# Mutating a nanobody against SdhE

Our target is the bacterial FAD assembly factor SdhE.

Target sequence: MNIVLTKNEALVLFEFLSRFNESDKKELFEDQAEEKVLWDIEALLERQLSEPFRRNYSKIIKQAREQVRDEIE

Starting nanobody (both chains are numbered sequentially): QVQLQESGGGLVQAGGSLRLSCAASGRSISSRPVGWYRQAPGKERELVATISSRDYKEYADSVRGRFTIARDNAKNTVYLQMNSLNPEDTAVYYCNALLYDRDLDLNDNYWGQGTQVTVSS

A model of the two together, with the target as the first chain:
């Protein structure tokens, strides 16, 4: 099964999962399988993205967040 | 504060081998994305090898088959084994880790100071 993300969506998701998967979060999971899937998704995104290994990563993420978020006027 | 320190550089004859180490202090780089870069005189810094959070490894075409990246979590260290060196490998080698930055509330890249590798013909 394939899921299609834009580049900016992939960047935002990767950055979130990278921080989330490093946190103490066991109480949030109903089953360890949920935690495993999140680690696997982070790794898949990491392999597809060059930005984690480039200069200006944090600036790139901030720009990606701006493009993805919803705004209410 | 996190510090990355490269070591293992030096002068070696063409065809020789070196093993570079990137040791981290102040924070763990276990399960973190780490990359090795190099910069030859007059050239841009280029990516050489990466190891992902899940130990997937990628290499620049120019070093594939000759260089191997690996990590030792017990020593908080990432290695670059360089075999079959040629003069074109001469450069300053840098390691880079993607680590959470509390001031930015985001991950960011942390760099070492570099280690010189010189390959003579």

Every structure and effect here is computed: a prediction of the interface, rather than a laboratory assay, decides each verdict.

## 1. R32K

We begin in the binder's CDR1 with R32K, and predicted binding is about the same. The arginine lies against the target's E22, forms a salt bridge with it, and hydrogen bonds to the target's S18. Lysine keeps only the salt bridge, so the other contacts appear dispensable, at least while the charge remains. The starting sequence stays as our working design.

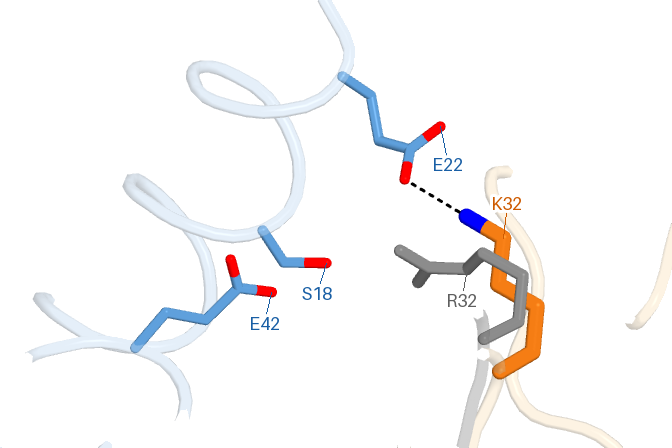
R32K near the target's S18, E22 and E42, with the old side chain in gray, the new one in orange and target residues in blue. In every panel, a dashed line is a polar contact in that particular model; only those that persist from model to model count as bonds in the text.

## 2. S52I+D108T

With S52I+D108T, the modelled interface deteriorates. The binder's S52, in CDR2, rests against the target's E46, while its D108, in CDR3, only grazes the target's Y57 and S58. The mutant cannot be placed reliably, so its contacts are unknown. A branched, greasy isoleucine may crowd the glutamate, though we cannot separate that from the loss of the aspartate.

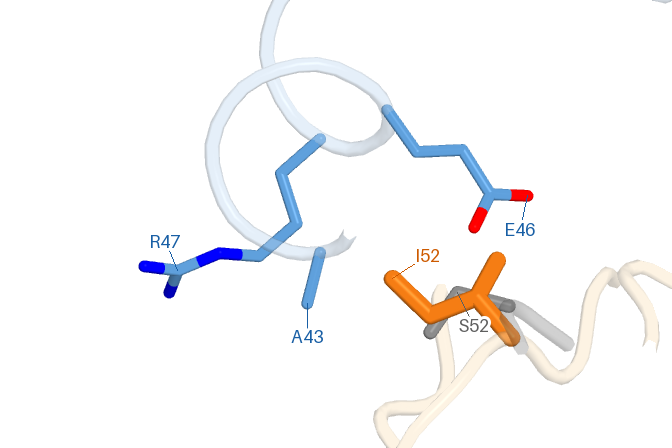
S52I beside the target's A43, E46 and R47.

## 3. N109D

Next comes N109D alone, and predicted binding is weaker. This CDR3 asparagine hydrogen bonds to the backbone of the target's P52. Aspartate has nearly the same shape but cannot donate a hydrogen bond to a backbone carbonyl. That could explain the loss in this setting, although the mutant's pose is too uncertain to check.

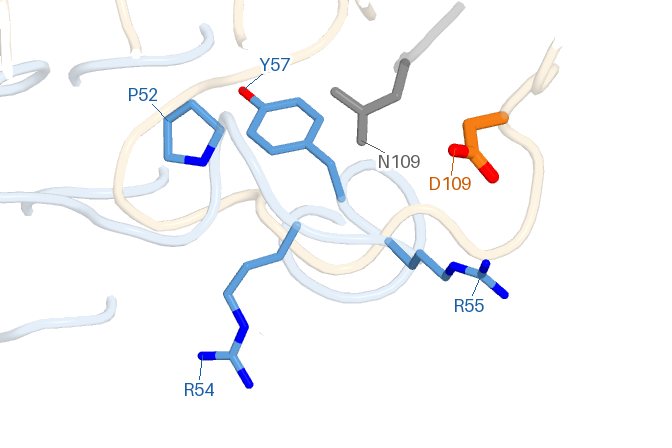
N109D laid onto the earlier pose, with the target's P52, R54, R55 and Y57.

## 4. R32Y+I51W

The pair R32Y+I51W also weakens predicted binding. Tyrosine removes the charge with which the binder's R32 pairs with the target's E22. Tryptophan adds a large ring system at CDR2 position 51, where isoleucine only brushes the target's F53, and it might disturb the nanobody's own packing. With no dependable pose, either mutation could be responsible.

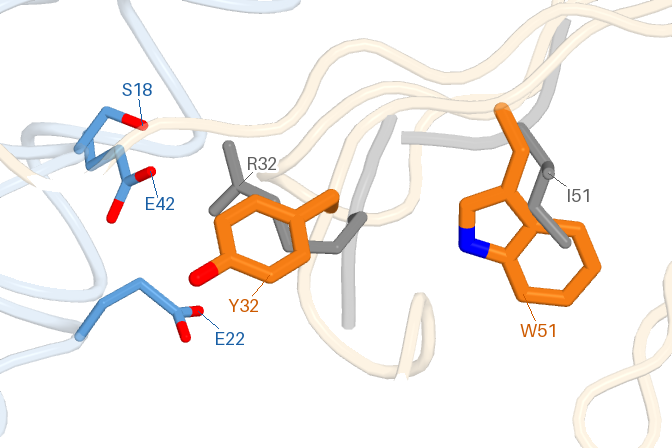
R32Y+I51W laid onto the earlier pose, with the target's S18, E22 and E42.

## 5. T50M+N107K

For T50M+N107K, the modelled interface again deteriorates. The binder's T50, in CDR2, sits against the target's F53. Its N107, in CDR3, is richly connected: it hydrogen bonds to the target's E15 through both backbone and side chain, bonds to S18, and nestles against E15 and Y57. Lysine might seem a good partner for a glutamate, but both replacements are longer than the originals and may not fit. No trustworthy placement emerges to tell us which matters.

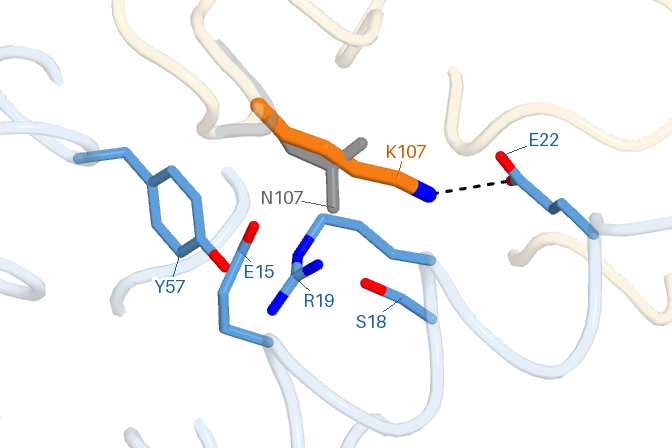
N107K among the target's E15, S18, R19, E22 and Y57.

## 6. R32Y+N107H

Now take R32Y+N107H, which leaves predicted binding roughly unchanged. That is surprising, because it replaces both the binder's salt bridge to the target's E22 and its asparagine facing E15 and S18. Histidine can donate and accept hydrogen bonds, so it might stand in for asparagine, but the pose is uncertain and contacts cannot explain the tie. The result hints that charge at binder position 32 is not essential. We keep the working design.

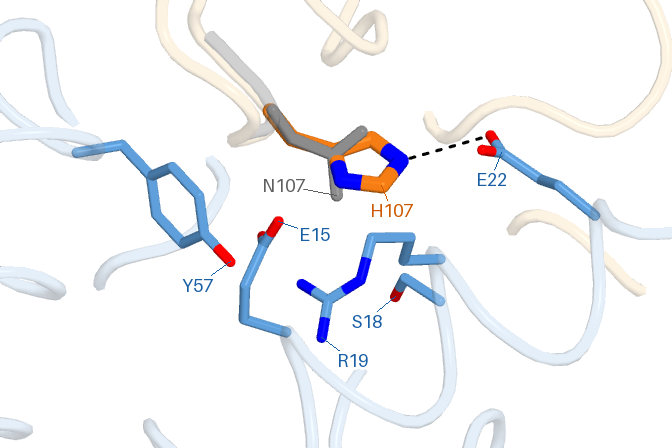
N107H with the target's E15, S18, R19, E22 and Y57.

## 7. P33S+I51L

Predicted binding weakens with P33S+I51L. The binder's P33, in CDR1, leans on the target's E46 and F53, whereas its I51 has only a glancing contact with F53. Serine gives up proline's nonpolar ring and its restraint on the backbone, a plausible cost beside an aromatic partner. Still, the leucine may contribute, and the mutant has no reliable pose.

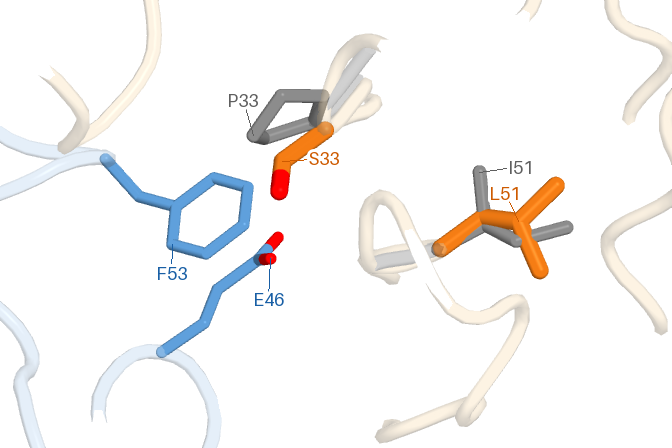
P33S+I51L laid onto the earlier pose, near the target's E46 and F53.

## 8. T50S+S53I

Staying with the binder's CDR2, we try T50S+S53I, and the modelled interface gets worse. The first mutation removes a methyl group from the threonine that meets the target's F53. The second removes a hydroxyl from the serine that holds the target's E46 through both side-chain and backbone hydrogen bonds. Isoleucine cannot supply that side-chain bond. Either loss could matter, and the mutant's placement remains unresolved.

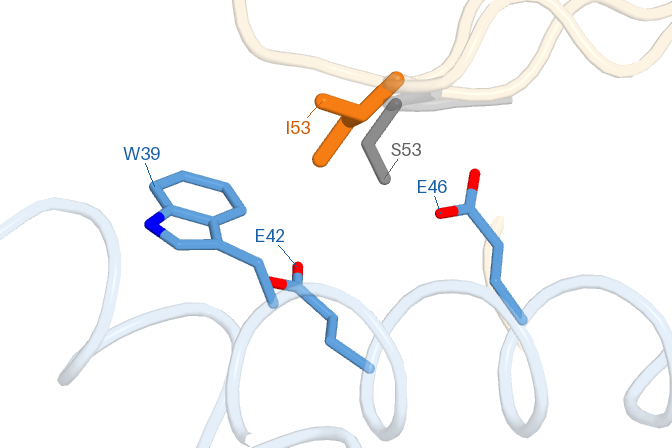
S53I laid onto the earlier pose, with the target's W39, E42 and E46.

## 9. E58D+D105G

E58D+D105G makes no appreciable difference to predicted binding. Binder position 58, in CDR2, has no consistent contact with the target as either acid. In CDR3, the binder's D105 skims the target's R19 and R65, and glycine skims only R19. These positions seem too peripheral to count for much here, and neither mutation is carried forward.

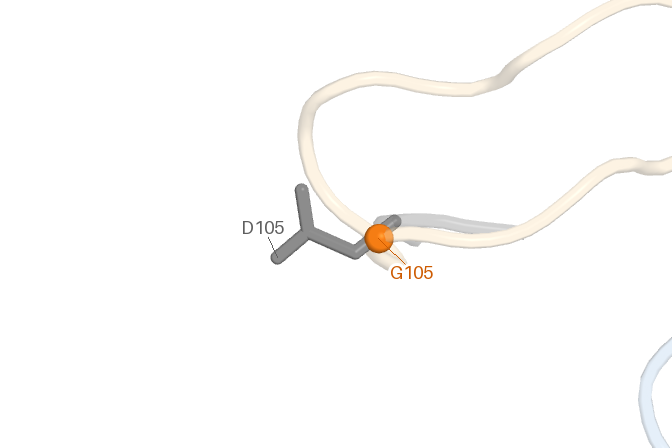
D105G, with no target residue close enough to be drawn.

## 10. S52G

With the single mutation S52G, predicted binding is stronger. The binder's serine rested against the target's E46, while glycine makes only faint contact with E46 and F53. The binder's P33 loses its packing against E46 too, so added contacts do not explain the gain. Perhaps glycine relieves crowding or lets CDR2 bend more comfortably, which would fit the poorer result with isoleucine here. This mutant becomes the working design.

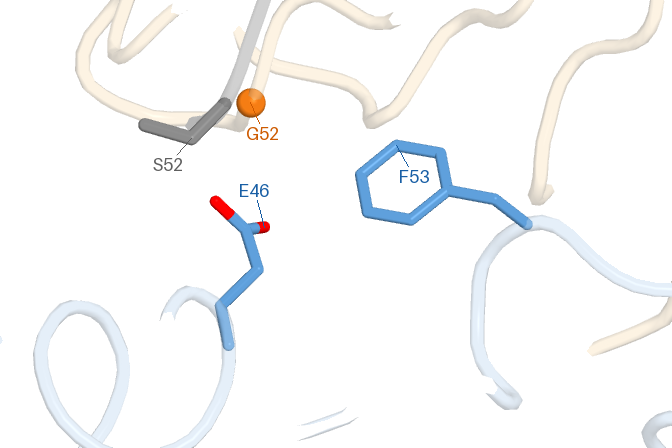
S52G next to the target's E46 and F53.

## 11. G35P+L98F

On that new background, G35P+L98F makes predicted binding far weaker. The binder's G35, in CDR1, lies just within reach of the target's F53, and its L98, in CDR3, fits against the target's F14, P52 and Y57. Phenylalanine is hydrophobic too, but may be too large for that patch. Proline, meanwhile, restricts the backbone and removes an amide hydrogen. Without a credible pose, both explanations stay open.

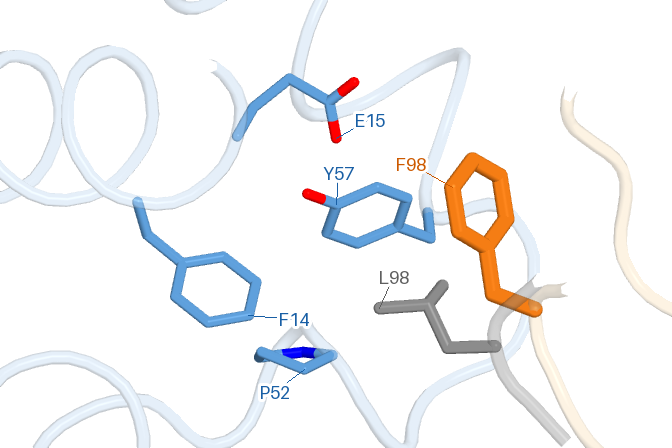
L98F laid onto the earlier pose, among the target's F14, E15, P52 and Y57.

## 12. R54Y+N96T

The modelled interface improves with R54Y+N96T. At binder position 54, in CDR2, arginine lay against only the target's A43. Tyrosine lies against W39, E42 and A43, and hydrogen bonds to E42. Its ring and hydroxyl seem well matched to a surface that is part aromatic and part acidic.

At binder position 96, in CDR3, asparagine had no lasting contact, and threonine just reaches the target's F53. Elsewhere, the binder's N109 gains hydrogen bonds to the backbone of the target's R54 and Y57. The tyrosine offers the more visible explanation, but the mutations arrive together and share the credit. Both join the working design.

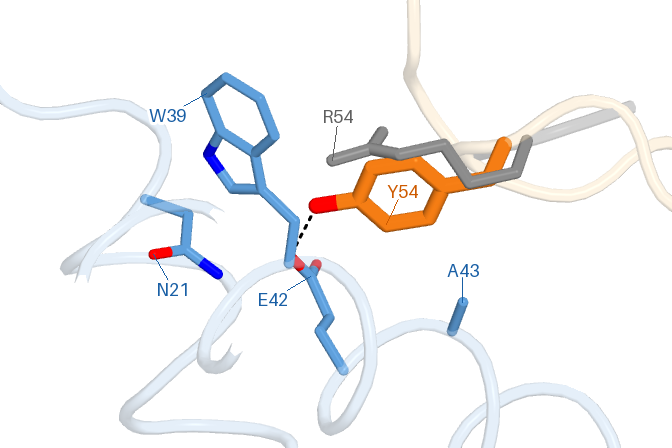
R54Y with the target's N21, W39, E42 and A43.

## 13. Y56E+N109D

Under Y56E+N109D, the modelled interface deteriorates sharply. The binder's Y56, in CDR2, lies along the target's R47, and its N109 now bonds to the backbone of the target's P52, R54 and Y57. Glutamate could in principle pair with the arginine, but it gives up the broad aromatic face and brings negative charge near the target's E46. Aspartate changes the bonding at 109 at the same time. We have no firm pose to help divide the blame.

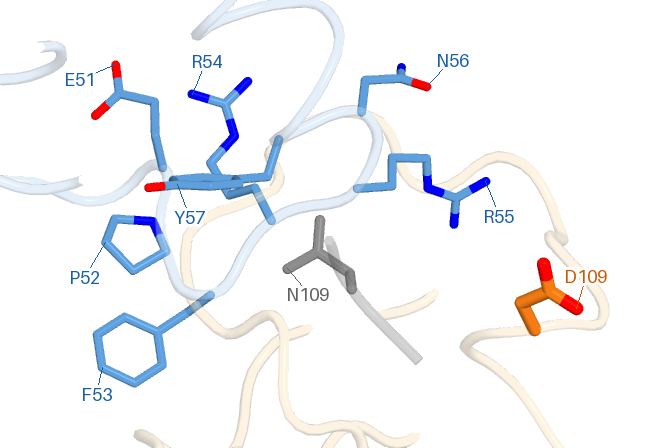
N109D laid onto the earlier pose, beside the target's stretch from E51 to Y57.

## 14. L98Q+N107G

Predicted binding is also much weaker for L98Q+N107G. Glutamine puts a polar amide where the binder's leucine meets the target's F14, P52 and Y57. Glycine deletes the binder side chain that bonds to the target's E15 and S18. CDR3 thus probably loses a hydrophobic anchor and a polar one at once, though the mutant cannot be positioned with confidence and neither effect is isolated.

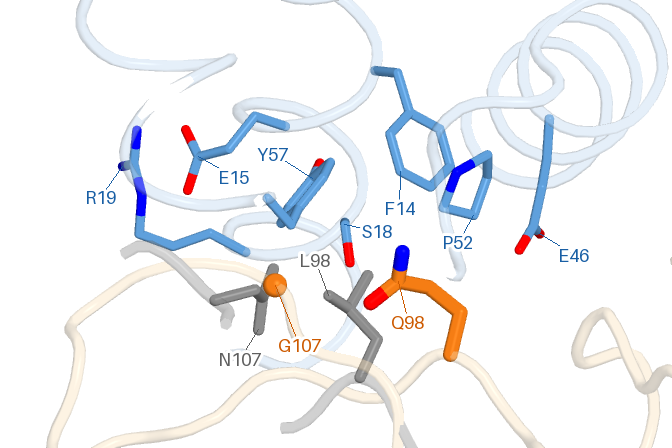
L98Q+N107G with the target's F14, E15, S18, P52 and Y57 among the residues drawn.

## 15. D105G+N109D

Two familiar mutations meet in D105G+N109D, and predicted binding is stronger. Binder position 105 only grazes the target's R19, before and after. At binder position 109, the backbone bonds to the target's P52, R54 and Y57 give way to backbone bonds to N56 and Y57, with packing against R55 and Y57. A carboxylate can accept hydrogen bonds from backbone amides, and the nearby arginine may welcome its charge.

Remember, though, that N109D lowered predicted binding alone in the starting design, and again alongside Y56E. Its value seems to depend on context. Perhaps glycine at 105 lets CDR3 adjust, or offsets the added negative charge. We carry both mutations into the working design.

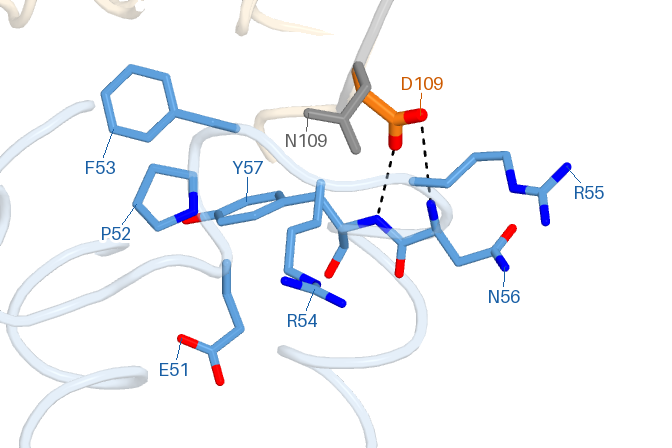
N109D beside the target's loop, with residues E51 to Y57 drawn.

## 16. G35V+T50R

G35V+T50R brings a large deterioration in the modelled interface. Both binder positions adjoin the target's F53, the glycine lightly and the threonine closely. Valine adds bulk where there was no side chain, and arginine puts a long, charged group beside the ring. Crowding is a reasonable guess, although no convincing pose supports it. The working design stands.

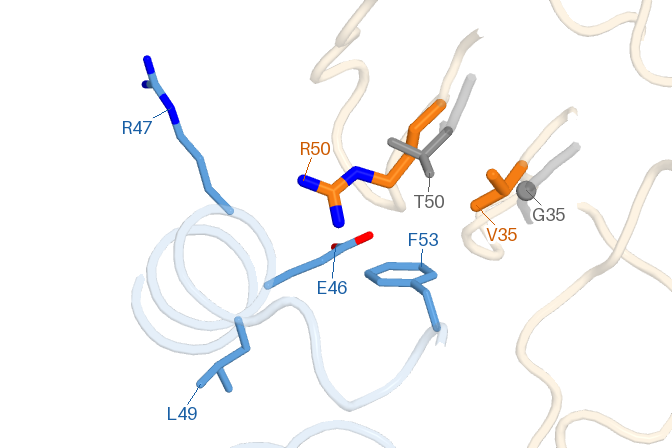
G35V+T50R near the target's E46, R47, L49 and F53.

## What the predictions favor

The best design carries S52G+R54Y+N96T+D105G+N109D. Its predicted binding is far stronger than at the start, though the modelled interface is only moderately confident.

Final sequence: QVQLQESGGGLVQAGGSLRLSCAASGRSISSRPVGWYRQAPGKERELVATIGSYDYKEYADSVRGRFTIARDNAKNTVYLQMNSLNPEDTAVYYCTALLYDRDLGLNDDYWGQGTQVTVSS

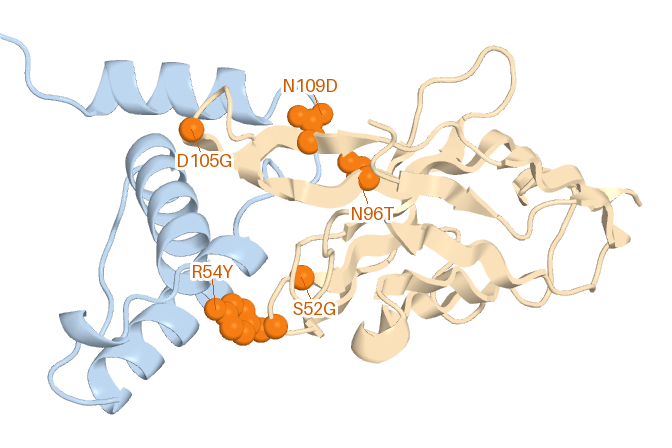
The whole final complex, with the target in pale blue, the binder in pale orange and the changed side chains as orange spheres.

So what does SdhE want? The predictions favor a snug surround for its F53, supplied by the binder's P33 and T50, with G35 leaving room and the framework's Y37 bonding to the target backbone. They also favor leucine at binder position 98, against the target's F14, P52 and Y57. Every mutant altering 33, 35, 50 or 98 fares worse, though always with two mutations present.

Along the target's helix from W39 to R47, the favored CDR2 has glycine at 52, a serine at 53 to hydrogen bond with E46, and tyrosines at 54 and 56. Binder position 32 pairs with the target's E22 but seems forgiving.

In CDR3, the models favor a compact hydrogen-bonding residue at 107 for the target's E15 and S18, with the binder's L106 against the target's E15, S58, I61 and K62. The binder's D108 ends up bonding to the target's S58, and its D109 to the backbone of the target's N56 and Y57, while the framework's W111 meets the target's R55.

The predictions argue against added bulk at binder position 52 or around the target's F53, and against stripping out the hydrophobic and hydrogen-bonding anchors. Aspartate at 109 is favored only in context, here alongside glycine at 105 and the earlier gains.